The target is the acetolactate synthase small subunit from the Nitrospinae/Tectomicrobia group.

Target sequence: MRQVYSILVNNHAGVLSHVAGLFTRRGYNIESIAAGPTEDATITRIVIVAIGEENELDQIAKQLRKLYDVREVEQISYNQAVTRELVLATIKAPITKRSEIIQLANAFGAQVINMTDDTVTLEASGNDHKVRTLLKAFEGYGISQMARTGMISLPYDGMPDDWEPIA

Starting minibinder sequence: SPEEERYNQVLKSRLQRLFALADIVPESTAGEQFILEVLALRHGKKYKSMADLIAKVEAYFEKSVERFKEAQQ

Co-folded model of the target and the binder:
């Protein structure tokens, strides 16, 4: 089971290590970690995507809430959250395939940020499905290198769970 | 060519639609299946004309939408 955690912490030295350490010391599989400041400069948001059993994933949330610098822990539901990730990928692009690679990149809304004699480097952002689909599309050409930020997430509108969304 | 540009615009439009649907079905592989089918069709040149290619892309898109609807249930 895959779980997204949104963790608000005090912006103190070592806090990211404490949060990540809780996952790694317990042997939980971390797919990604993204950390950055919030609109309040004293507060950092850490978004972690972890893989485990449902009971294990619930136990992590409880343990995170016990950490001194942790203000809030939210287990994110995809249908109630906005999620995005940025990816950079260098695609093998011999002259005979370069035009089709650029056209395919444009279909994904990806931006060409660099070209060499035999490569094209792409920048793309989107939800997990878009990123997976884009990477799958370019696998056949060959991806020589890739960097991903990991997922960031905000809850949809932040309303209580008894609030009815407008269609 | 104008026909090539039309194909590219159709592909872009259909990918945008699938990615909007995916915000609510995170484990779906429908987009990955869609793009692999389209690229196999395009690279294998298994179409009679660009109009035929576009019609086949539309058919794959409709199948992908059904996969999302089934995954929601």
């Amino acid at each position: 089971m895959r779980q997204v955690y949104s963790i608000l912490v005090n912006n103190h030295a070592g806090v990211l290590s404490h949060v990540a350490g809780l996952f790694t010391r317990r042997g939980y599989n971390i797919e990604s970690i993204a950390a950055g400041p919030t609109e309040d400069a004293t507060i950092t948001r850490i978004v972690i995507v972890a893989i485990g059993e449902e009971n294990e994933l619930d136990q992590i949330a409880k343990q995170l809430r016990k950490l001194y610098d942790v203000r809030e822990v939210e287990q994110i539901s995809y249908n109630q959250a906005v999620t995005r990730e940025l990816v950079l990928a260098t695609i093998k692009a011999p002259i005979t395939k370069r035009s089709e690679i650029i056209q395919l990149a444009n279909a994904f809304g990806a931006q060409v940020i660099n070209m060499t004699d035999d490569t094209v480097t792409l920048e793309a952002s989107g939800n997990d499905h878009k990123v997976r689909t884009l990477l799958k599309a370019f696998e056949g050409y060959g991806i020589s290198q890739m960097a991903r930020t990991g997922m960031i997430s905000l809850p949809y509108d932040g309303m209580p769970d008894d609030w009815e969304p407008i269609a | 060519s104008p026909e090539e540009e039309r194909y590219n615009q159709v592909l872009k439009s259909r990918l945008q639609r699938l990615f909007a649907l995916a915000d609510i079905v995170p484990e779906s592989t429908a987009g990955e299946q869609f793009i692999l089918e389209v690229l196999a069709l395009r690279h294998g040149k298994k179409y009679k004309s660009m109009a035929d290619l576009i019609a086949k892309v539309e058919a794959y898109f409709e199948k992908s939408v059904e996969r999302f609807k089934e995954a929601q249930q």

Every structure and every effect on binding described here comes from computation, not experiment.

## Asp23→Glu + Thr29→Asn

Q: The binder's Asp23, in helix 1, forms a salt bridge with target Arg84 and a hydrogen bond with target Asn127. Its Thr29, in helix 2, grazes target His129 and Arg132. With Asp23→Glu + Thr29→Asn, does it hold on any differently?

A: Yes, it is predicted to hold on better, and this mutant becomes the current lead. Glu23 keeps the polar contacts and also reaches target Trp163, while Asn29 stays marginal. The longer acid may fit better, though neither swap is tested alone.

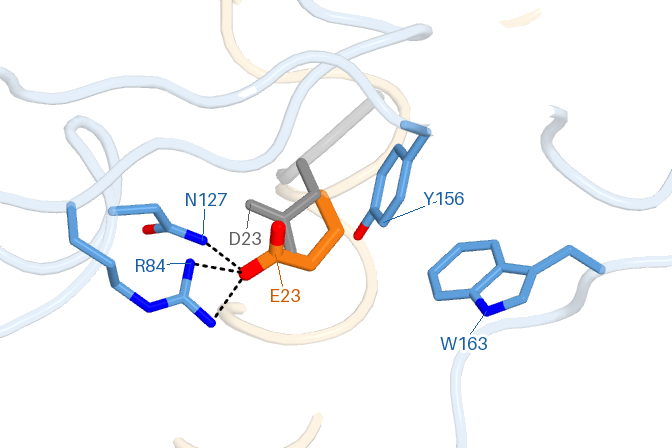
Asp23→Glu beside target Arg84, Asn127, Tyr156 and Trp163, with the old side chain gray, the new one orange and target residues blue. The close-ups each come from a single predicted structure, whose polar contacts are dashed; the discussion ignores those that don't recur across predictions.

## Leu15→Asn + Gly31→Val

Q: Binder Leu15, in helix 1, rests against target Ala107 and Phe108. Binder Gly31, in helix 2, makes a backbone hydrogen bond to target His129. Does Leu15→Asn + Gly31→Val push affinity up or down?

A: Far down, by prediction, with no reliable bound arrangement. Asparagine is a polar substitute on a greasy patch, and valine may crowd a close backbone approach. Either could be responsible.

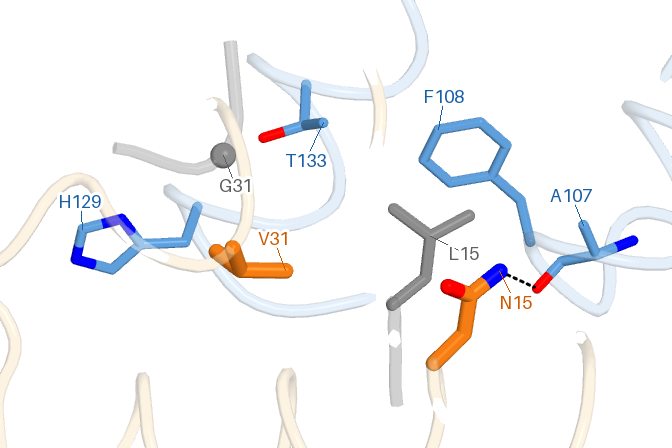
Leu15→Asn + Gly31→Val with target Ala107, Phe108, His129 and Thr133.

## Glu5→Ala

Q: Binder Glu5, early in helix 1, has no lasting contact with the target. Is Glu5→Ala affinity-enhancing, affinity-reducing or affinity-neutral?

A: Affinity-neutral in the model, so the swap is not kept. Ala5 also stays off the interface, which probably explains the tolerance. Binder Ala20 picks up target Pro165, and binder Glu32 gains a backbone hydrogen bond to target Thr133, without evident benefit.

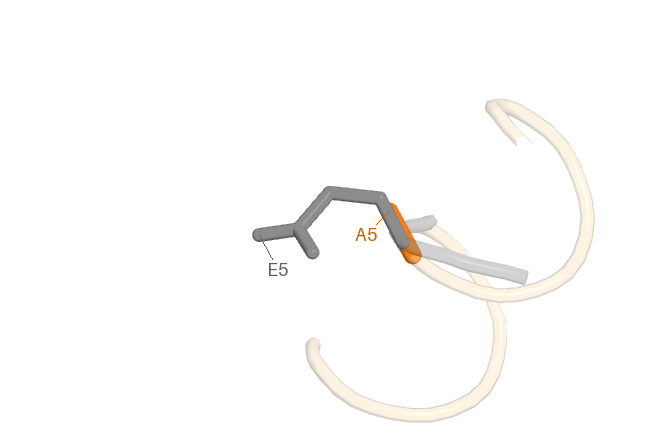
Glu5→Ala, with no target residue near enough to draw.

## Asn29→Gly + Leu36→Glu

Q: In the binder's helix 2, Asn29 brushes target His129 and Arg132, and Leu36 lies against target Lys136. Does binding survive Asn29→Gly + Leu36→Glu intact?

A: No, predicted binding weakens sharply, and the binder cannot be placed with confidence. Glutamate beside lysine sounds attractive, but leucine may be serving to cover the lysine's hydrocarbon stem. Glycine could also loosen the start of the helix.

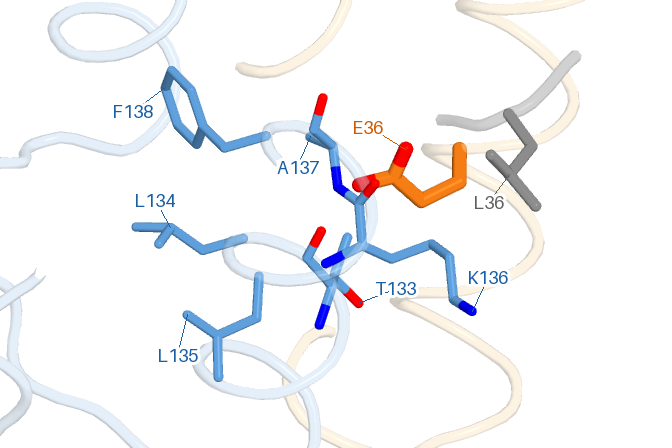
Leu36→Glu laid onto the earlier design's pose, near target Thr133, Lys136 and Ala137.

## Phe19→Tyr + Phe68→Asn

Q: Binder Phe19, in helix 1, nestles among target Phe108, His129, Lys130 and Thr133, its backbone bonded to target Asn127. Binder Phe68, in helix 3, meets the same histidine. Does Phe19→Tyr + Phe68→Asn change the binder's hold?

A: Yes, the modelled hold is far weaker. Tyr19 retains only Lys130 and the backbone bond, Asn68 makes no stable contact, and binder Asn8 loses target Gln103. The site may lack room for tyrosine's hydroxyl, although losing the ring at 68 could matter too.

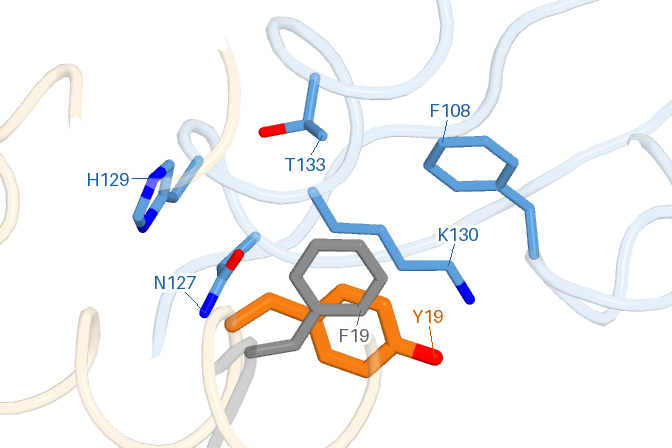
Phe19→Tyr among target Phe108, Asn127, His129, Lys130 and Thr133.

## Pro26→Tyr

Q: Pro26, in the loop between the binder's first two helices, sits against target Tyr78 and makes a backbone hydrogen bond to target Arg132. Would you expect Pro26→Tyr to move affinity up or down?

A: Steeply down, according to the prediction, which finds no convincing complex. Proline probably holds the loop in a shape that presents its backbone to the target. Tyrosine is bulkier and lacks that constraint.

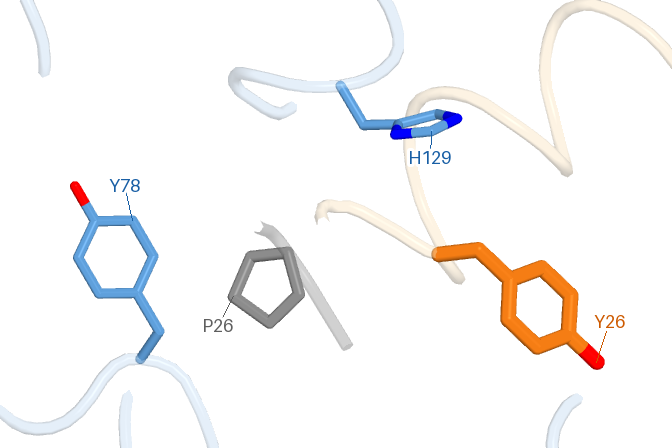
Pro26→Tyr overlaid on the earlier design's pose, with target Tyr78 and His129.

## Gly31→Asn

Q: Binder Gly31 comes close enough to target His129 to bond through its backbone. How would you categorise Gly31→Asn: enhancing, reducing or neutral?

A: Strongly affinity-reducing, as computed. Asn31 loses that bond and only skims target His129 and Thr133. Binder Pro26 gains a backbone bond to the histidine, but binder Phe19 loses target Asn127 and His129, and binder Glu23 loses target Trp163. This lone swap suggests there is little room for a side chain here.

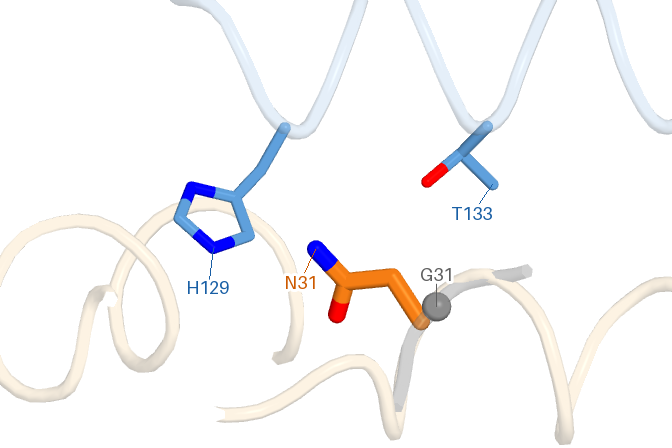
Gly31→Asn beside target His129 and Thr133.

## Arg17→Tyr + Ile35→Met

Q: Binder Arg17, in helix 1, touches target Ala167. Binder Ile35, in helix 2, fits against target Phe108, Thr133 and Ala137. Does binding come through Arg17→Tyr + Ile35→Met intact?

A: No, it is predicted to weaken greatly. Both new residues keep the old partners, and binder Leu39 loses target Leu104, which hardly explains so large a drop. Flexible methionine may fill the space less snugly than branched isoleucine, but the swaps cannot be separated.

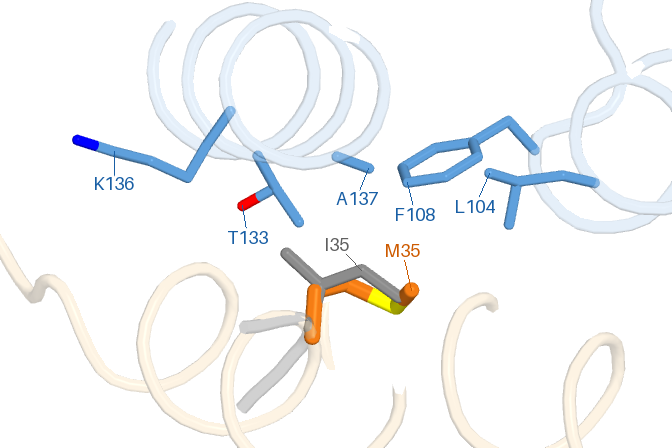
Ile35→Met with target Leu104, Phe108, Thr133, Lys136 and Ala137.

## Tyr7→Phe + Ile24→Lys

Q: Binder Tyr7, in helix 1, has no consistent target partner, while Ile24, in the binder's loop, leans on target Trp163 and Pro165. If we swap in Tyr7→Phe + Ile24→Lys, is the hold any different?

A: Yes, the predicted hold improves, and both swaps join the current lead. Lys24 stays against Trp163 and adds a hydrogen bond to its backbone, while Phe7 remains off the interface. Target Pro165 now meets binder Glu23 in place of binder Leu21. Lysine's ability to both pack and donate a bond may help, though Phe7 could contribute indirectly.

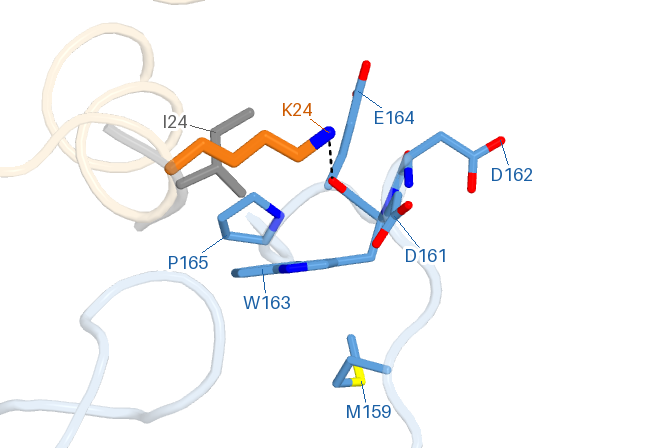
Ile24→Lys near target Met159 and the stretch from Asp161 to Pro165.

## Phe19→His + Glu32→Gln

Q: Binder Phe19 is surrounded by target Phe108, His129, Lys130 and Thr133. Binder Glu32, in helix 2, lies along target Arg132 and Lys136, forming a salt bridge with the arginine. Which way does Phe19→His + Glu32→Gln push affinity?

A: Down, by a wide computed margin, and no trustworthy docking emerges. Histidine is smaller and more polar than phenylalanine, and glutamine lacks the charge for a salt bridge. Both losses plausibly count.

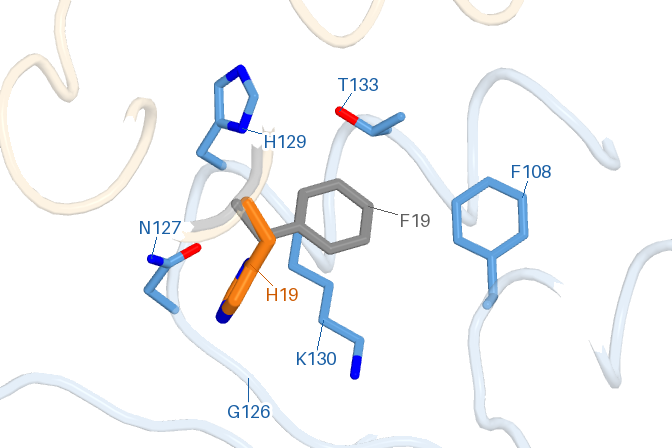
Phe19→His laid onto the earlier design's pose, among target Phe108, Asn127, His129, Lys130 and Thr133.

## Glu32→Asp

Q: Binder Glu32 pairs its charge with target Arg132 and also contacts target Lys136. Is Glu32→Asp, which shortens the acid by one carbon, enhancing, reducing or neutral?

A: Heavily affinity-reducing in the prediction. Yet Asp32 keeps the salt bridge, still touches Lys136 and hydrogen-bonds to target Thr133. It does stop packing against Arg132, so glutamate's reach may matter, but the contacts do not fully account for the penalty.

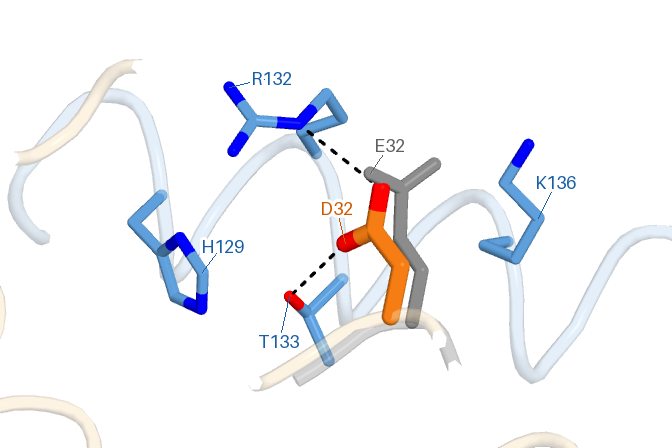
Glu32→Asp with target His129, Arg132, Thr133 and Lys136.

## Leu11→Val + Glu27→Lys

Q: Binder Leu11, in helix 1, covers target Ala107, and Glu27, in the binder's loop, just reaches target Arg132. Does binding survive Leu11→Val + Glu27→Lys intact?

A: No, modelled binding weakens. Val11 scarcely reaches Ala107, and Lys27 finds no regular partner. New packing elsewhere, including binder Ile35 against target Leu104, does not compensate. Valine may be too short, or lysine unwelcome near the arginine.

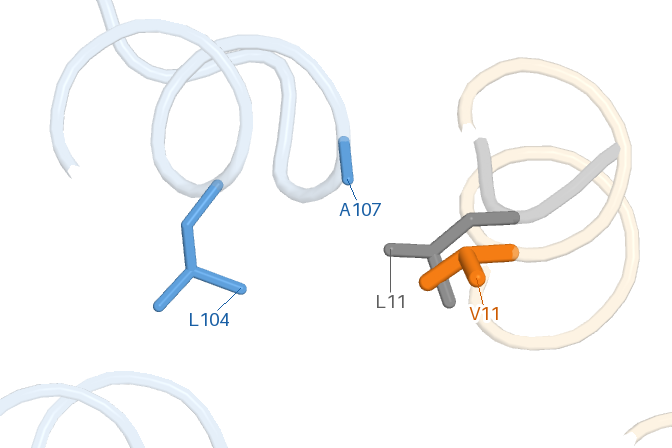
Leu11→Val beside target Leu104 and Ala107.

## Glu23→Lys

Q: Binder Glu23 engages the target through a salt bridge to Arg84, a hydrogen bond to Asn127 and packing against Trp163 and Pro165. Does the Glu23→Lys mutant hold on any differently?

A: Yes, it is expected to lose much of its hold, and its placement becomes uncertain. The likely cause is charge reversal, which turns attraction to Arg84 into repulsion. Both aspartate and glutamate can make that salt bridge, whereas lysine cannot.

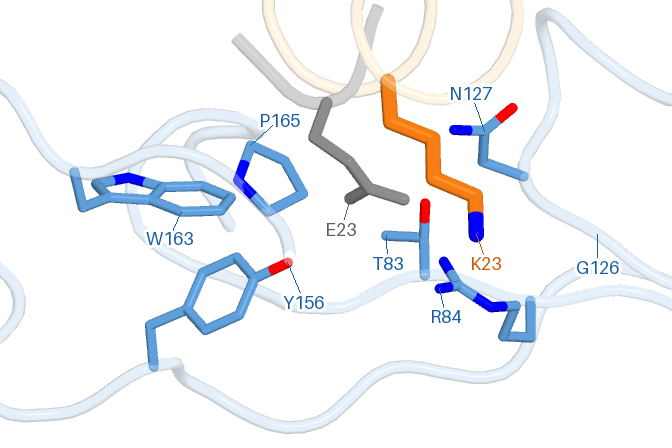
Glu23→Lys overlaid on the earlier design's pose, near target Arg84, Asn127, Tyr156, Trp163 and Pro165.

## Leu36→Phe

Q: Binder Leu36 rests on target Lys136. Does Leu36→Phe send affinity up or down?

A: Up, by prediction, and this mutant becomes the current lead. Phe36 keeps the same partner, perhaps offering a broader surface to the lysine's stem. Contacts also rearrange near the loop. Target Asn127 now bonds to the backbone of binder Ala22, giving up its bonds to binder Phe19 and Glu23. Binder Pro26 settles against that asparagine and forms a backbone-to-backbone hydrogen bond with target His129.

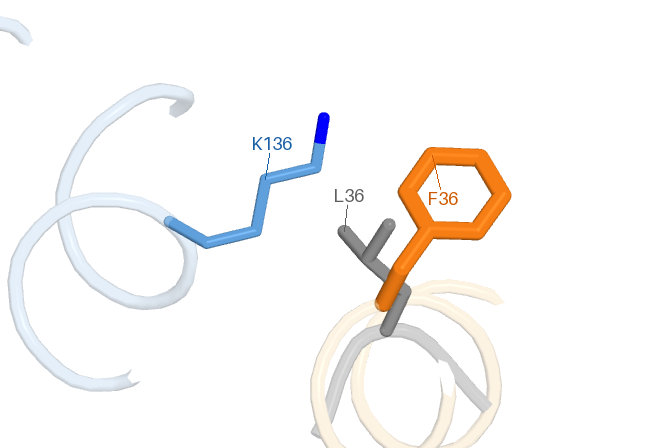
Leu36→Phe beside target Lys136.

## Ala30→Leu + Glu32→Arg

Q: In the binder's helix 2, Ala30 grazes target His129. Binder Glu32 bridges to target Arg132, touches target Lys136 and bonds through its backbone to target Thr133. Is Ala30→Leu + Glu32→Arg enhancing, reducing or neutral?

A: Sharply affinity-reducing in the model. Leu30 remains peripheral, and Arg32 only brushes Thr133 and Lys136. The binder shifts, parting its Asn8 from target Gln103 and its Phe19 from target His129. Repulsion between the arginines is a plausible cause, though Leu30 may share the blame.

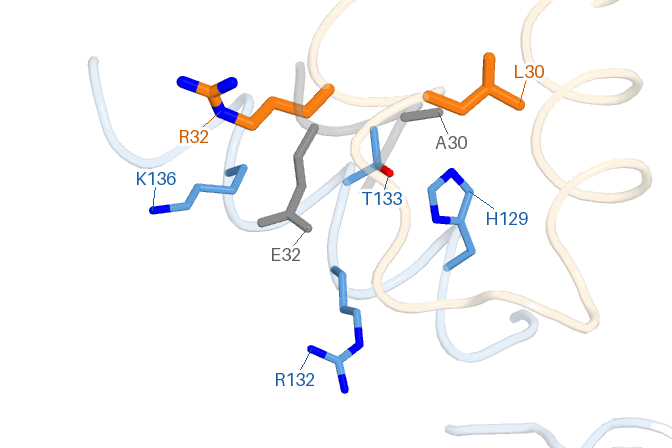
Ala30→Leu + Glu32→Arg with target His129, Arg132, Thr133 and Lys136.

## Ala22→Gly

Q: Binder Ala22, late in helix 1, touches target His129 and makes a backbone hydrogen bond to target Asn127. Does Ala22→Gly leave binding intact?

A: No, computed binding weakens. Gly22 makes only faint contact with either residue. Binder Phe19 and Glu23 regain their bonds to Asn127, but Phe19 loses His129, and binder Pro26 loses its newly gained contacts. Alanine's methyl group probably both fills space and steadies the helix end.

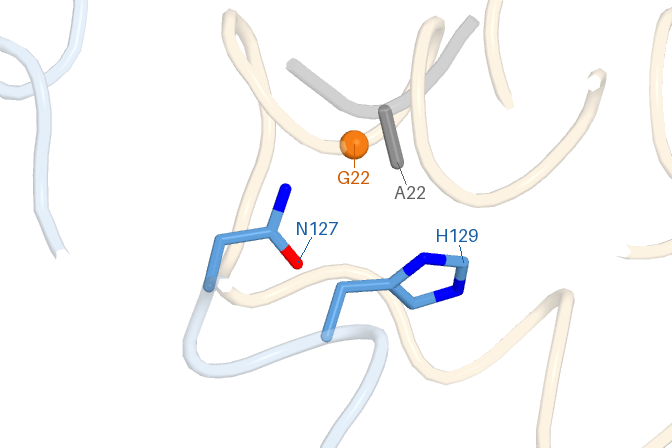
Ala22→Gly beside target Asn127 and His129.

## Phe36→Trp + His43→Trp

Q: Binder Phe36 lies on target Lys136, and binder His43, further along helix 2, hydrogen-bonds to target Glu100 and Tyr141. Does Phe36→Trp + His43→Trp alter the hold?

A: Yes, the predicted hold is much poorer. Trp36 still meets the lysine, while Trp43 presses against Glu100 and Tyr141 without hydrogen bonding. The binder's Ala22 and Pro26 contacts that arrived with Phe36 disappear as earlier bonds return. Losing histidine's polar interactions may be costly, but so may extra bulk at 36.

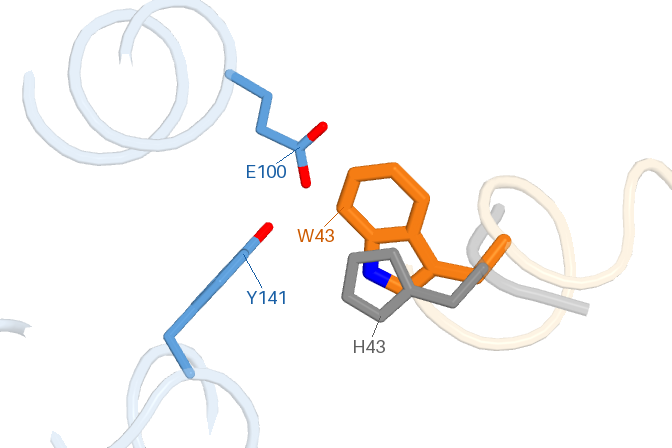
His43→Trp with target Glu100 and Tyr141.

## Phe68→Val

Q: In the current lead, Phe68 of helix 3 only skims target His129. Does Phe68→Val push affinity up or down?

A: Neither direction, the prediction suggests, so the current lead stands. Val68 has no persistent target contact, and binder Ala22 and Pro26 lose target Asn127 without clear cost. The ring seems dispensable here, which casts suspicion on Tyr19 in the earlier Phe19→Tyr + Phe68→Asn mutant, although asparagine need not behave like valine.

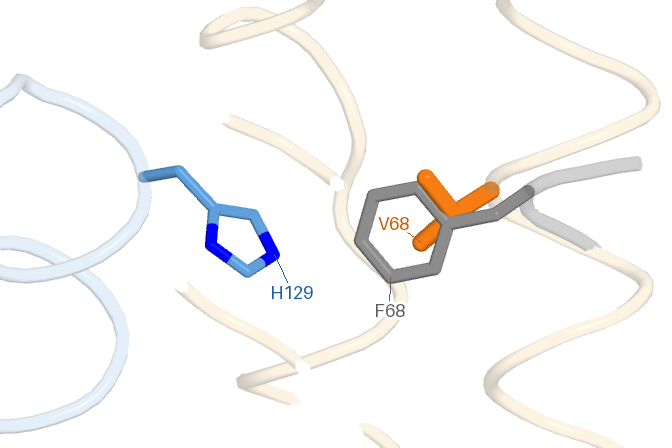
Phe68→Val near target His129.

## What this target wants

The best design carries Tyr7→Phe + Asp23→Glu + Ile24→Lys + Thr29→Asn + Leu36→Phe. It is predicted to bind far better than the starting design, with a confidently modelled interface.

Final sequence: SPEEERFNQVLKSRLQRLFALAEKVPESNAGEQFIFEVLALRHGKKYKSMADLIAKVEAYFEKSVERFKEAQQ

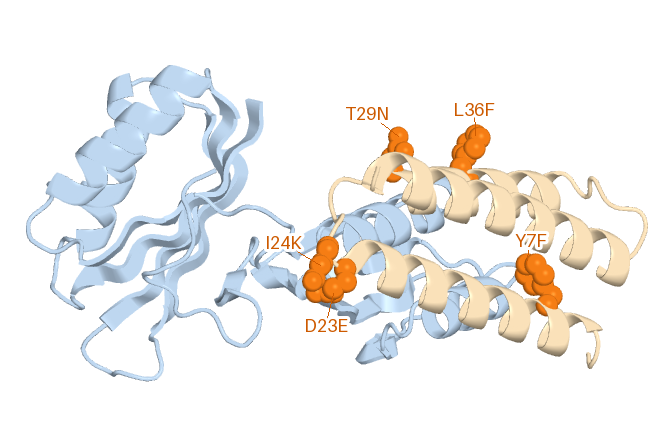
The whole final complex, with the target pale blue, the binder pale orange and side chains that differ from the start as orange spheres.

The predictions favor a hydrophobic centre, with binder Leu11, Leu15, Phe19 and Ile35 covering the target surface around Ala107, Phe108, Thr133 and Ala137. These positions change only in paired swaps, so their individual importance is inferred. Beside them, phenylalanine outperforms leucine at binder position 36, against target Lys136.

They also favor acids facing the target's arginines: binder Glu23 for Arg84 and binder Glu32 for Arg132, where length appears to matter as well as charge. Binder Asn8 and His43 add hydrogen bonds, the first to target Gln103 and the second to target Glu100 and Tyr141. Contacts with the target's tail look less dependable, since in the final model binder Glu23 and Lys24 meet target Tyr156 and Asn79, respectively, in place of Trp163.

Around target His129, the models prefer compact binder residues that let the backbone come close: alanine at 22, proline at 26 and glycine at 31. They argue against adding bulk at 26 or 31, making the hydrophobic centre more polar, or pointing positive charge at the target's arginines.